The target is a DNA-binding response regulator of the OmpR family from Salinibacter ruber.

Target sequence: MNDTQARILLIEGNEVHARATRNCLEKWHDVVLSSSVEEALDRFVPSDFDLLIIDWRLPGESGLSFAHDLQEGLGGEDLPIMMQTSEDRAKYVREAVEAGVDDYVVKPVRCETLRERVALLLEPSPACPQIAL

Starting antibody Fv, numbered sequentially along each chain: VH: EVQLQESGPSLVKPSQTLSLTCSVTGDLDTIILLSWIRKFPGNKLEYMGYILFRGITDYHPSLKSRISITRDTSKNQHYLQLSSVTTEDTATYYCANLNFDYWGEGTLVTVSA VL: DIVLTQSPATLSVTPGDSVSLSCRASQSVEDELHWYQQKSHESPRLLIKYASTLESGIPSRFSGSGSGTDFTLSINSVETEDFGMYFCQQVDSLPLTFGGGTKLEIK

Predicted structure:
């Protein structure tokens, strides 16, 4: 997709994992890193991005809490959200989906898989509402 | 409230692909994840997989090579395809929402020569 | 996969009896366990969610207890409409799994 470069906000507190994730995507997309929700919001507005990739566990506000805030109309209701985590339990998938998360990815993930999932999330949103239940 | 309804052929020949539709009506805001479940003769229930709003899927590992779950958001329909069926795939097939508080009525599919 | 073992496989009772159905998980599922009733020719009906929470619209004679690996569905004073199959389901880990069921039948 060289003709449709997206701008991706990656919020990840672990520097090694953040670089690895960016390395998987940066050939195709503009990947902006932040180490926390608070750092990202000091510099950027969520509507400036086409996709949020966020870790569940962060210093400060959690990825789940931030996903919930975006669904409450903090300027990011239409922003697709990929949650990353080391947890593979169904209860966490359910919690993330109920908070408005669009994909739940268990680390470690292969670069090819990550790129495929990112491409799916960057496709235009269907008309069906994305709402927290 | 939401209503779920399965439909499709009730008889499929071995080696063919089983194809079912789950139609969703009513309060569509309650469907953010849709699951497929089947019940075998002898009352054994098996979770098959789910699809999320944007098309991300997860499948039971035993079915992963044969199963495809898709959706058409313009029709409020979800689809199950199971390839290379055998008589062991004879079951009643259900769709259900994320919390399993809404289920379709189920549709019996018999795989027979 | 998490295996759920339900016992007994069949329970024969007279209306008015009180009964308990067991579900045991092969590893801890915390409280992430649901109970269903399925009558002949009907879809499963959610009775109890998260081990002990009664689903809206379900009669109070149904209750659930347990956590970790051992769970119980109790029916206080069985009524004629309660006969059928009962299943447990763990919702802790993928793939989601169901127990083999307990058939509640009239003696």
């Amino acid at each position: 997709m060289n003709d449709t470069q997206a701008r991706i906000l990656l919020i990840e507190g672990n520097e090694v994992h953040a670089r690895a994730t960016r390395n998987c995507l940066e050939k195709w997309h503009d990947v902006v890193l932040s180490s926390s929700v608070e750092e990202a919001l000091d510099r950027f507005v969520p509507s400036d991005f086409d996709l949020l990739i966020i870790d569940w566990r962060l210093p400060g506000e959690s990825g789940l809490s931030f996903a919930h805030d975006l669904q409450e109309g903090l300027g990011g209701e239409d922003l697709p959200i990929m949650m990353q985590t080391s947890e593979d339990r169904a209860k966490y998938v359910r919690e993330a989906v109920e908070a408005g998360v669009d994909d739940y990815v268990v680390k470690p993930v292969r670069c090819e898989t990550l790129r495929e999932r990112v491409a799916l999330l960057l496709e235009p949103s269907p008309a069906c509402p994305q709402i927290a239940l | 409230e939401v209503q779920l309804q399965e439909s499709g052929p009730s008889l499929v020949k071995p080696s063919q692909t089983l194809s079912l539709t789950c139609s969703v009506t009513g309060d569509l805001d309650t469907i953010i994840l849709l699951s497929w479940i089947r019940k075998f003769p002898g009352n054994k229930l098996e979770y098959m997989g789910y699809i999320l709003f944007r098309g991300i899927t997860d499948y039971h590992p035993s079915l992963k090579s044969r199963i495809s779950i898709t959706r058409d958001t313009s029709k409020n329909q979800h689809y199950l395809q199971l390839s290379s069926v055998t008589t062991e795939d004879t079951a009643t097939y259900y769709c259900a929402n994320l919390n399993f508080d809404y289920w379709g009525e189920g549709t019996l599919v018999t795989v027979s020569a | 996969d998490i295996v759920l073992t339900q016992s007994p496989a069949t329970l024969s009772v007279t209306p008015g009896d009180s009964v308990s159905l067991s579900c045991r998980a092969s590893q801890s599922v915390e409280d992430e366990l649901h109970w269903y009733q399925q009558k002949s020719h009907e879809s499963p009906r959610l009775l109890i969610k998260y081990a002990s929470t009664l689903e809206s619209g379900i009669p109070s004679r149904f209750s659930g207890s347990g956590s970790g690996t051992d769970f119980t569905l109790s029916i206080n004073s069985v009524e004629t409409e309660d006969f059928g199959m009962y299943f447990c389901q763990q919702v802790d880990s993928l793939p989601l799994t169901f127990g083999g069921g307990t058939k509640l039948e009239i003696k």

All structures and binding changes here are computed predictions, and none has been confirmed by measurement.

## Design 1

Q: What's the verdict on VH Thr30→Met, VL Asp92→Pro and VL Leu94→Met together?

A: Unfavourable, with much weaker predicted binding. In the starting parent sequence, VL Asp92 in CDR-L3 forms a salt bridge with target Arg89 and a backbone hydrogen bond with target Ala90. VL Leu94 rests against that alanine, while VH Thr30 makes no lasting contact. The variant cannot be placed reliably on the target. Proline may distort CDR-L3, but no single mutation can be blamed, and none is kept.

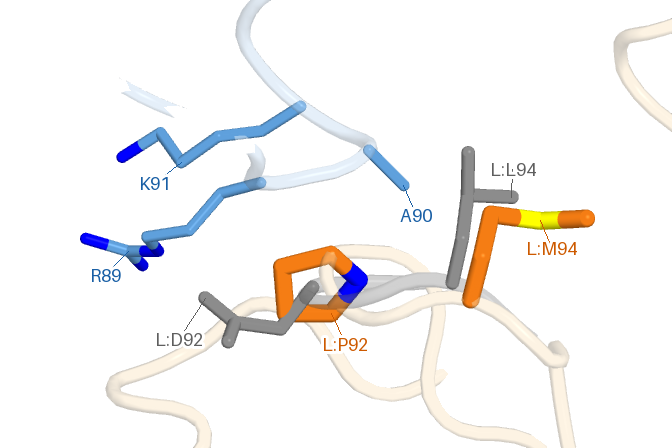
VL Asp92→Pro and Leu94→Met are overlaid on the parent's pose near target Arg89, Ala90 and Lys91, with old side chains gray, new ones orange and target residues blue. Dashes in these pictures mark polar contacts in a single prediction; some don't hold up in repeat predictions, and the text doesn't count them.

## Design 2

Q: What does VH Ile32→Arg do to the interaction with the target?

A: It is predicted to tighten it. This CDR-H1 isoleucine packs against target Val97 and Glu98, whereas arginine only grazes target Val97 and Gly100. A positive charge might suit the acidic neighbourhood, but no salt bridge appears, so the contacts leave the gain unexplained. This design becomes the parent sequence.

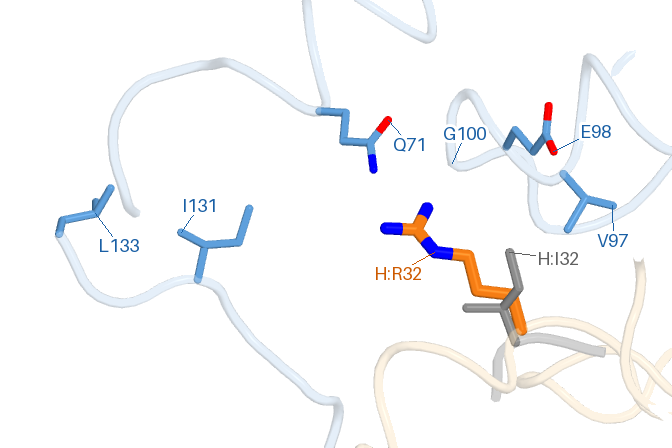
VH Ile32→Arg is shown with target Val97, Glu98 and Gly100.

## Design 3

Q: Is the VH Leu98→Asp variant predicted to bind more strongly?

A: No, it appears to bind far more weakly. This CDR-H3 leucine lies against target Arg94, Val97 and Glu98, and aspartate keeps none of those contacts steadily. It is probably too short and polar to cover the helix, and target Glu98 may repel it. Leucine stays.

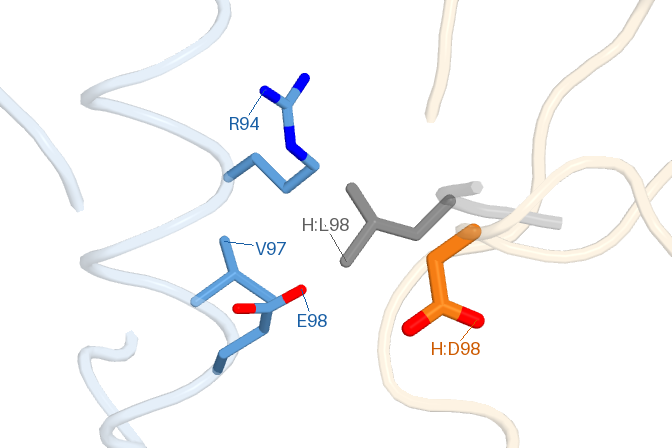
VH Leu98→Asp is shown with target Arg94, Val97 and Glu98.

## Design 4

Q: Does VL Leu94→Phe undermine what the parent sequence already does well?

A: No, it builds on it, with stronger predicted binding. Leucine at this CDR-L3 position touches only target Ala90, while phenylalanine also reaches target Val93. The larger ring likely buries more of this nonpolar patch. The mutation joins VH Arg32 in the parent sequence.

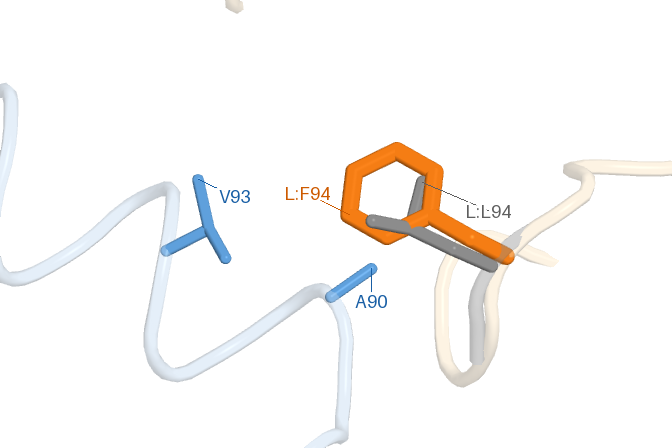
VL Leu94→Phe is shown with target Ala90 and Val93.

## Design 5

Q: Does VH Leu52→Phe make a better binder, a worse one or an equivalent one?

A: Equivalent, by prediction. In CDR-H2, the ring keeps leucine's contact with target Val97 and adds target Val101, Asp102 and Asp103. VH Arg32 also settles against target Gly100, but VH Asn99 loses its hydrogen bond to target Glu98. The gains and the loss may cancel, and the parent sequence is unchanged.

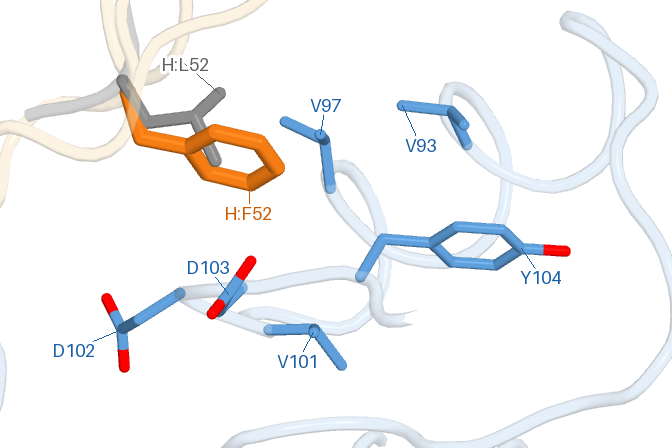
VH Leu52→Phe is shown with target Val97, Val101, Asp102 and Asp103.

## Design 6

Q: Plainly, do VH Asn99→Lys, VL Asp31→Asn and VL Asp92→Leu help or harm binding?

A: Neither, really, as modelled. In CDR-H3, VH Lys99 merely brushes target Glu98, to which asparagine donates a hydrogen bond. VL position 31 has no stable contact either way. VL Leu92 trades the salt bridge to target Arg89 for packing against Arg89 and Lys91, and adds a backbone hydrogen bond to Lys91. These exchanges may balance out, and none is carried forward.

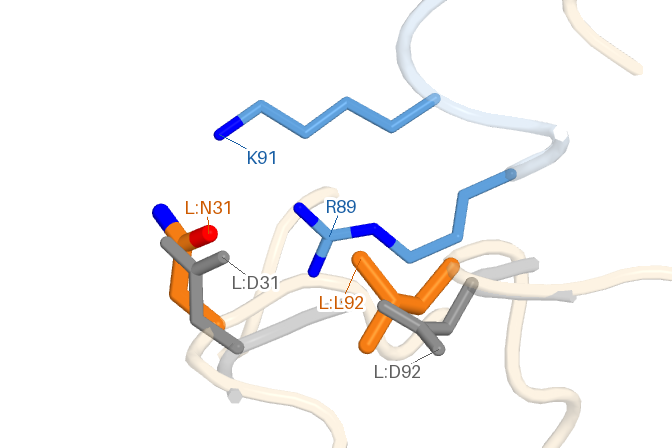
VL Asp92→Leu and Asp31→Asn are shown with target Arg89 and Lys91.

## Design 7

Q: What's the verdict on VH Leu98→Asp now that the parent sequence carries VL Phe94?

A: Unfavourable again, with far weaker predicted binding. Packing against target Arg94, Val97 and Glu98 disappears. Its neighbours suffer too: VH Leu33 leaves target Val97, and VH Asn99 loses its hydrogen bond to target Glu98. The leucine seems to support the surrounding interface, and it is retained.

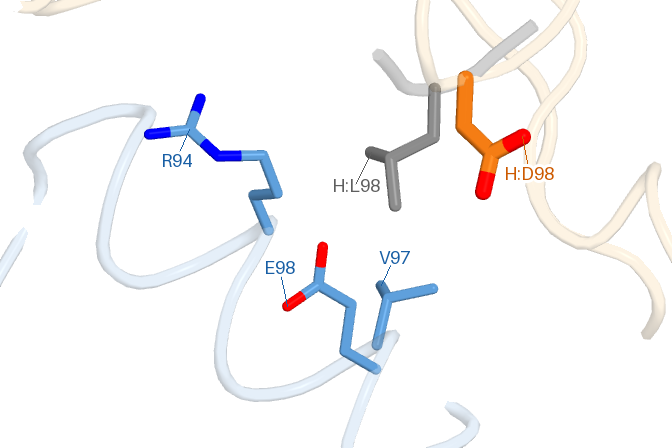
VH Leu98→Asp is shown beside target Arg94, Val97 and Glu98.

## Design 8

Q: What does VL Asp92→Leu alone do to the interaction?

A: Nothing notable; the predicted interaction holds. Leucine again packs against target Arg89 and Lys91, with backbone hydrogen bonds to target Ala90 and Lys91. VH Arg54 gains hydrogen bonds to the backbone of target Leu121 and Glu123, while VH Leu52 slips off target Val97. The aspartate's salt bridge looks replaceable, perhaps because long basic side chains also offer hydrocarbon to pack against. The parent sequence stays.

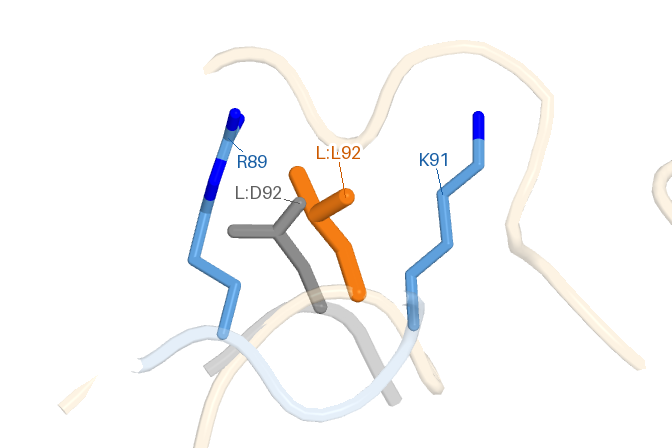
VL Asp92→Leu is shown with target Arg89 and Lys91.

## Design 9

Q: Is the variant with VH Leu52→Phe, VH Ile56→Gly and VL Asp92→Leu predicted to bind more strongly?

A: Yes, it appears to. VH Phe52 spreads from target Val97 onto Asp102, Asp103 and Tyr104. In the same loop, VH Ile56 packs against target Asp103, Arg117, Leu120 and Leu121, whereas glycine hardly meets this surface. VL Leu92 exchanges the salt bridge for packing and an extra backbone hydrogen bond at target Lys91.

Nearby, VH Tyr50 reaches target Val93, and the backbone of VH Thr57 bonds to target Arg117. VH Arg54 gains a hydrogen bond to the backbone of target Leu121 but loses its salt bridge with Asp102. VH Leu98 and Asn99 both let go of target Glu98.

The phenylalanine and leucine mutations are each neutral alone, so glycine may let CDR-H2 settle around the ring. It is never tested alone, however, and the credit belongs to the combination. All three enter the parent sequence.

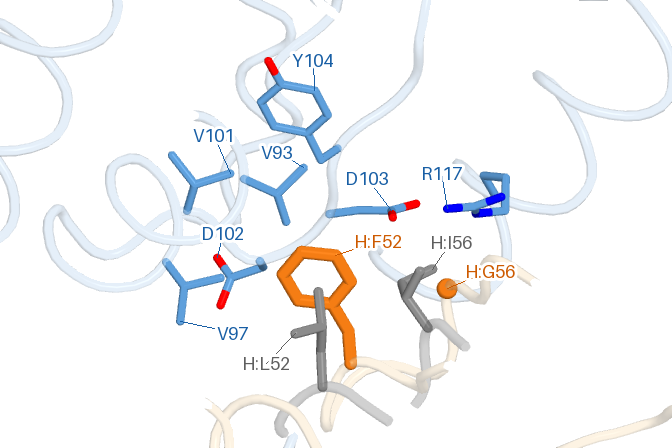
VH Leu52→Phe and Ile56→Gly are shown with target Val97, Asp102, Asp103, Tyr104 and Arg117.

## Design 10

Q: Does VH Leu98→Tyr undermine what the parent sequence does well?

A: No, it is predicted to keep pace. Tyrosine preserves the packing against target Arg94 and Val97 and also reaches Glu98. Set beside aspartate, this suggests that the position needs a sizeable, largely nonpolar side chain, with no reward for extra bulk. Leucine remains.

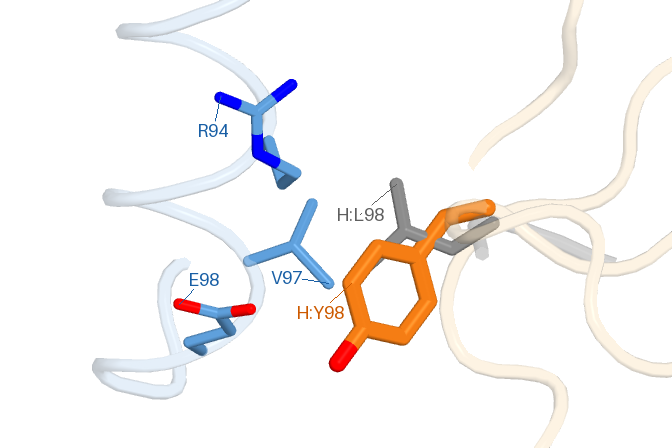
VH Leu98→Tyr is shown with target Arg94, Val97 and Glu98.

## Design 11

Q: Do VH Phe52→Lys, VH Thr57→Ser and VL Tyr50→Arg make a better, worse or equivalent binder?

A: A much worse binder, by prediction. VH Lys52 forms a salt bridge with target Asp103, but gives up the ring's broad packing and brings positive charge near target Arg117. VH Ser57 loses the backbone hydrogen bond to that arginine. In CDR-L2, VL Arg50 loses tyrosine's packing and hydrogen bond with target Arg94. Elsewhere, VL Glu32 gains a salt bridge to target Lys91, while VH Arg71 loses one to target Glu123. The new charge pairs seem unable to offset so many losses, and the design is set aside.

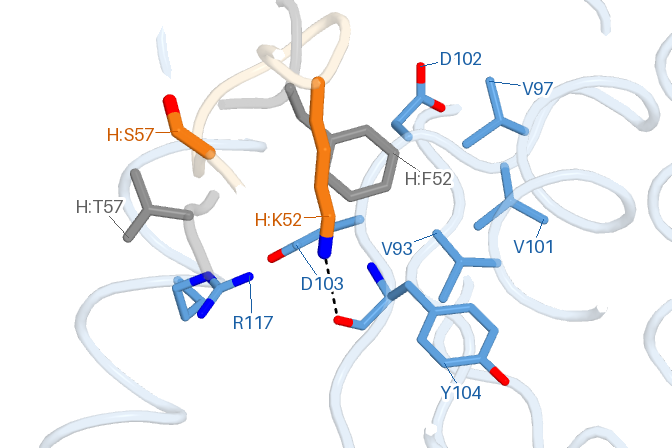
VH Phe52→Lys and Thr57→Ser are shown with target Val97, Asp103, Tyr104 and Arg117.

## Design 12

Q: Plainly, do VH Phe52→Ala, VH Phe53→Leu and VL Phe94→Leu help or harm binding?

A: They harm predicted binding severely. Three rings go at once: VH Phe52 from target Val97 and the Asp102–Tyr104 stretch, VH Phe53 from target Ala127, and VL Phe94 from target Arg89, Ala90 and Val93. No dependable bound arrangement emerges. Lost packing is the likely cause, though each ring's share is unknown. All three phenylalanines stay.

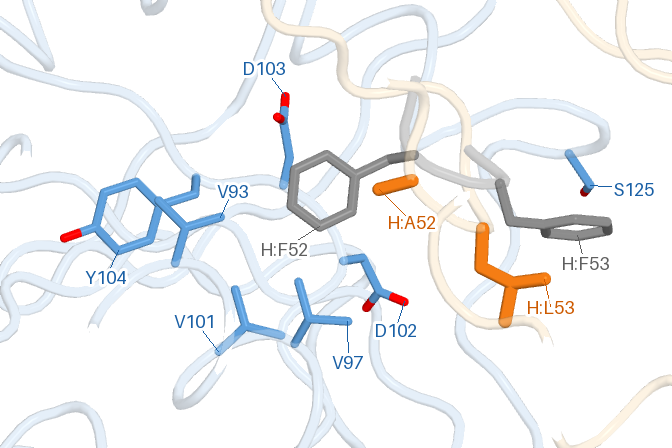
VH Phe52→Ala and Phe53→Leu are shown with target Val97, Asp102, Asp103, Tyr104 and Ser125.

## Design 13

Q: What's the verdict on VL Ser93→Pro?

A: Neutral, with predicted binding unchanged. Serine and proline both only skim target Arg89 and Ala90, so this CDR-L3 side chain probably contributes little, and the loop seems to accept a more rigid backbone here. Serine is kept.

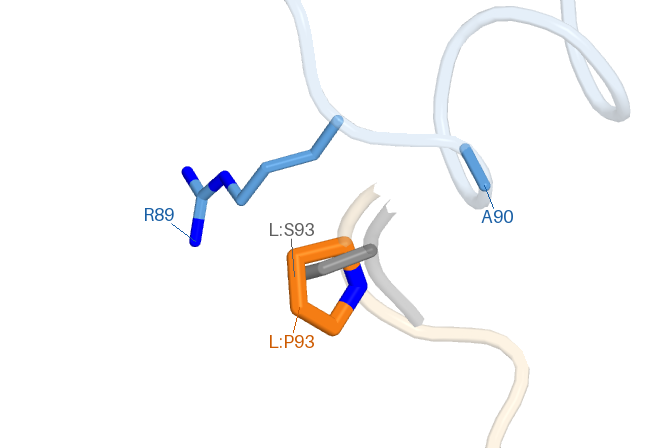
VL Ser93→Pro is shown with target Arg89 and Ala90.

## Design 14

Q: What does VL Val91→Arg do to the interaction?

A: Little; the modelled interaction holds. This CDR-L3 residue bonds to target Arg94 through its backbone, which arginine can do as well as valine. The new positive charge sits near that target arginine without evident cost, perhaps because the flexible side chain can adjust. Valine stays.

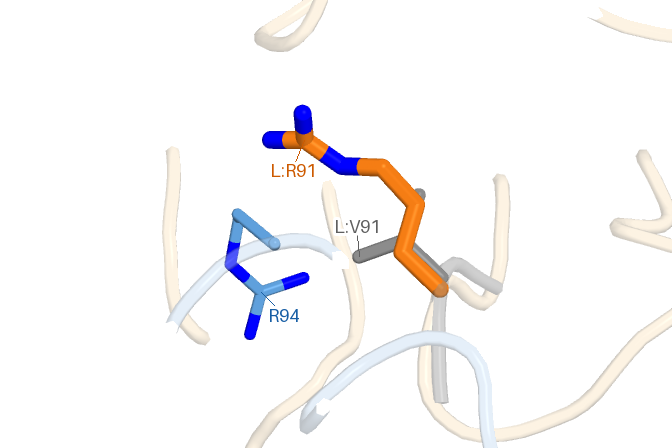
VL Val91→Arg is shown with target Arg94.

## Design 15

Q: Is the variant with VH Tyr50→Arg, VH Phe52→Ile and VL Glu30→Asn predicted to bind more strongly?

A: No, it appears far weaker. In the parent sequence, VH Tyr50 covers target Val93, VH Phe52 spans target Val97 and Asp102–Tyr104, and VL Glu30 in CDR-L1 pairs with target Arg89 and Lys91. The variant's position on the target is too uncertain to read contacts from. Losing aromatic packing, charge pairing or both could explain the drop. The parent sequence stands.

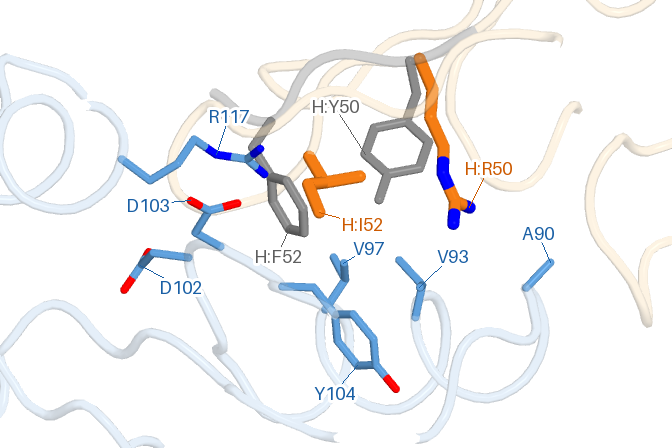
VH Phe52→Ile and Tyr50→Arg are overlaid on the parent's pose near target Val93, Val97, Asp103 and Tyr104.

## Design 16

Q: Do VL Glu32→Gln, Tyr50→Arg and Ser93→Val undermine what the parent sequence does well?

A: No, predicted binding keeps pace. In CDR-L1, VL Gln32 still packs against target Lys91 and replaces the salt bridge to target Arg94 with a hydrogen bond. VL Arg50 again loses tyrosine's hold on Arg94, while VL Val93 gains packing against target Arg89. Since VL Arg50 is tolerated here, it probably does not explain Design 11 by itself. None of these mutations is adopted.

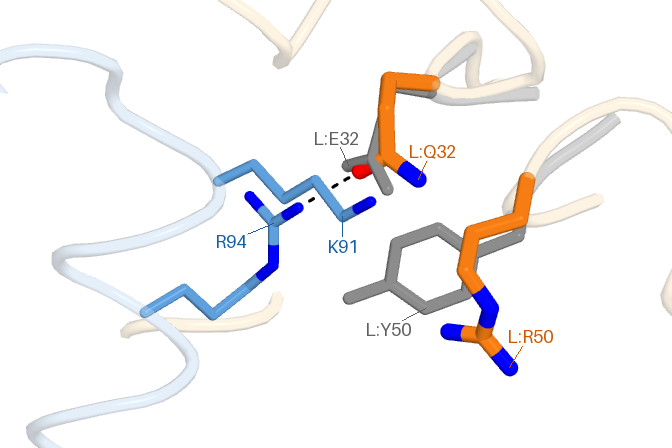
VL Glu32→Gln and Tyr50→Arg are shown with target Lys91 and Arg94.

## What the target wants

Design 9 is the best overall, with much stronger predicted binding than the start. It carries VH Ile32→Arg, Leu52→Phe and Ile56→Gly, plus VL Asp92→Leu and Leu94→Phe.

Final sequence: VH: EVQLQESGPSLVKPSQTLSLTCSVTGDLDTIRLLSWIRKFPGNKLEYMGYIFFRGGTDYHPSLKSRISITRDTSKNQHYLQLSSVTTEDTATYYCANLNFDYWGEGTLVTVSA VL: DIVLTQSPATLSVTPGDSVSLSCRASQSVEDELHWYQQKSHESPRLLIKYASTLESGIPSRFSGSGSGTDFTLSINSVETEDFGMYFCQQVLSFPLTFGGGTKLEIK

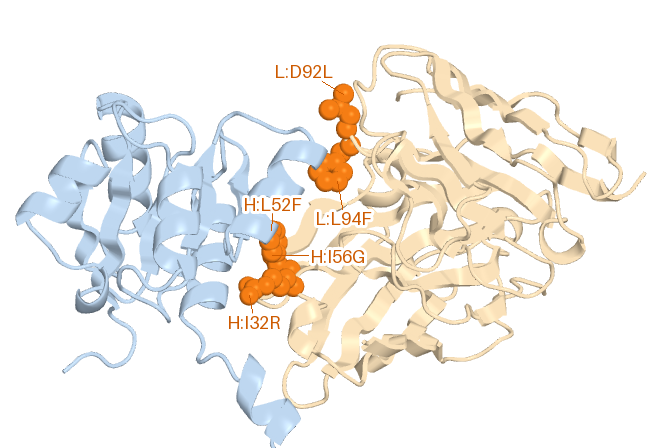
The final complex is shown with the target pale blue, the binder pale orange and side chains that differ from the start as orange spheres.

The predictions favour nonpolar cover for the target helix bearing Ala90, Val93, Arg94 and Val97: phenylalanine at VL 94, and leucine or tyrosine at VH 98. Phenylalanine at VH 52 extends that cover to target Asp102–Tyr104, though its benefit appears only alongside VH Gly56 and VL Leu92. Arginine is preferred to isoleucine at VH 32, for reasons the contacts do not reveal.

Polar contacts surround this packing. VL Glu30 and Glu32 pair with target Arg89, Lys91 and Arg94, and VH Arg54 and Arg71 engage the target around Leu121 and Glu123. VL 91 and 92 form backbone hydrogen bonds, and VL 91 to 93 tolerate some variety in their side chains.

The predictions argue most directly against aspartate at VH 98. They also disfavour every combination that replaces VH Phe52, and the one containing VL Pro92, although those mutations are never tested alone.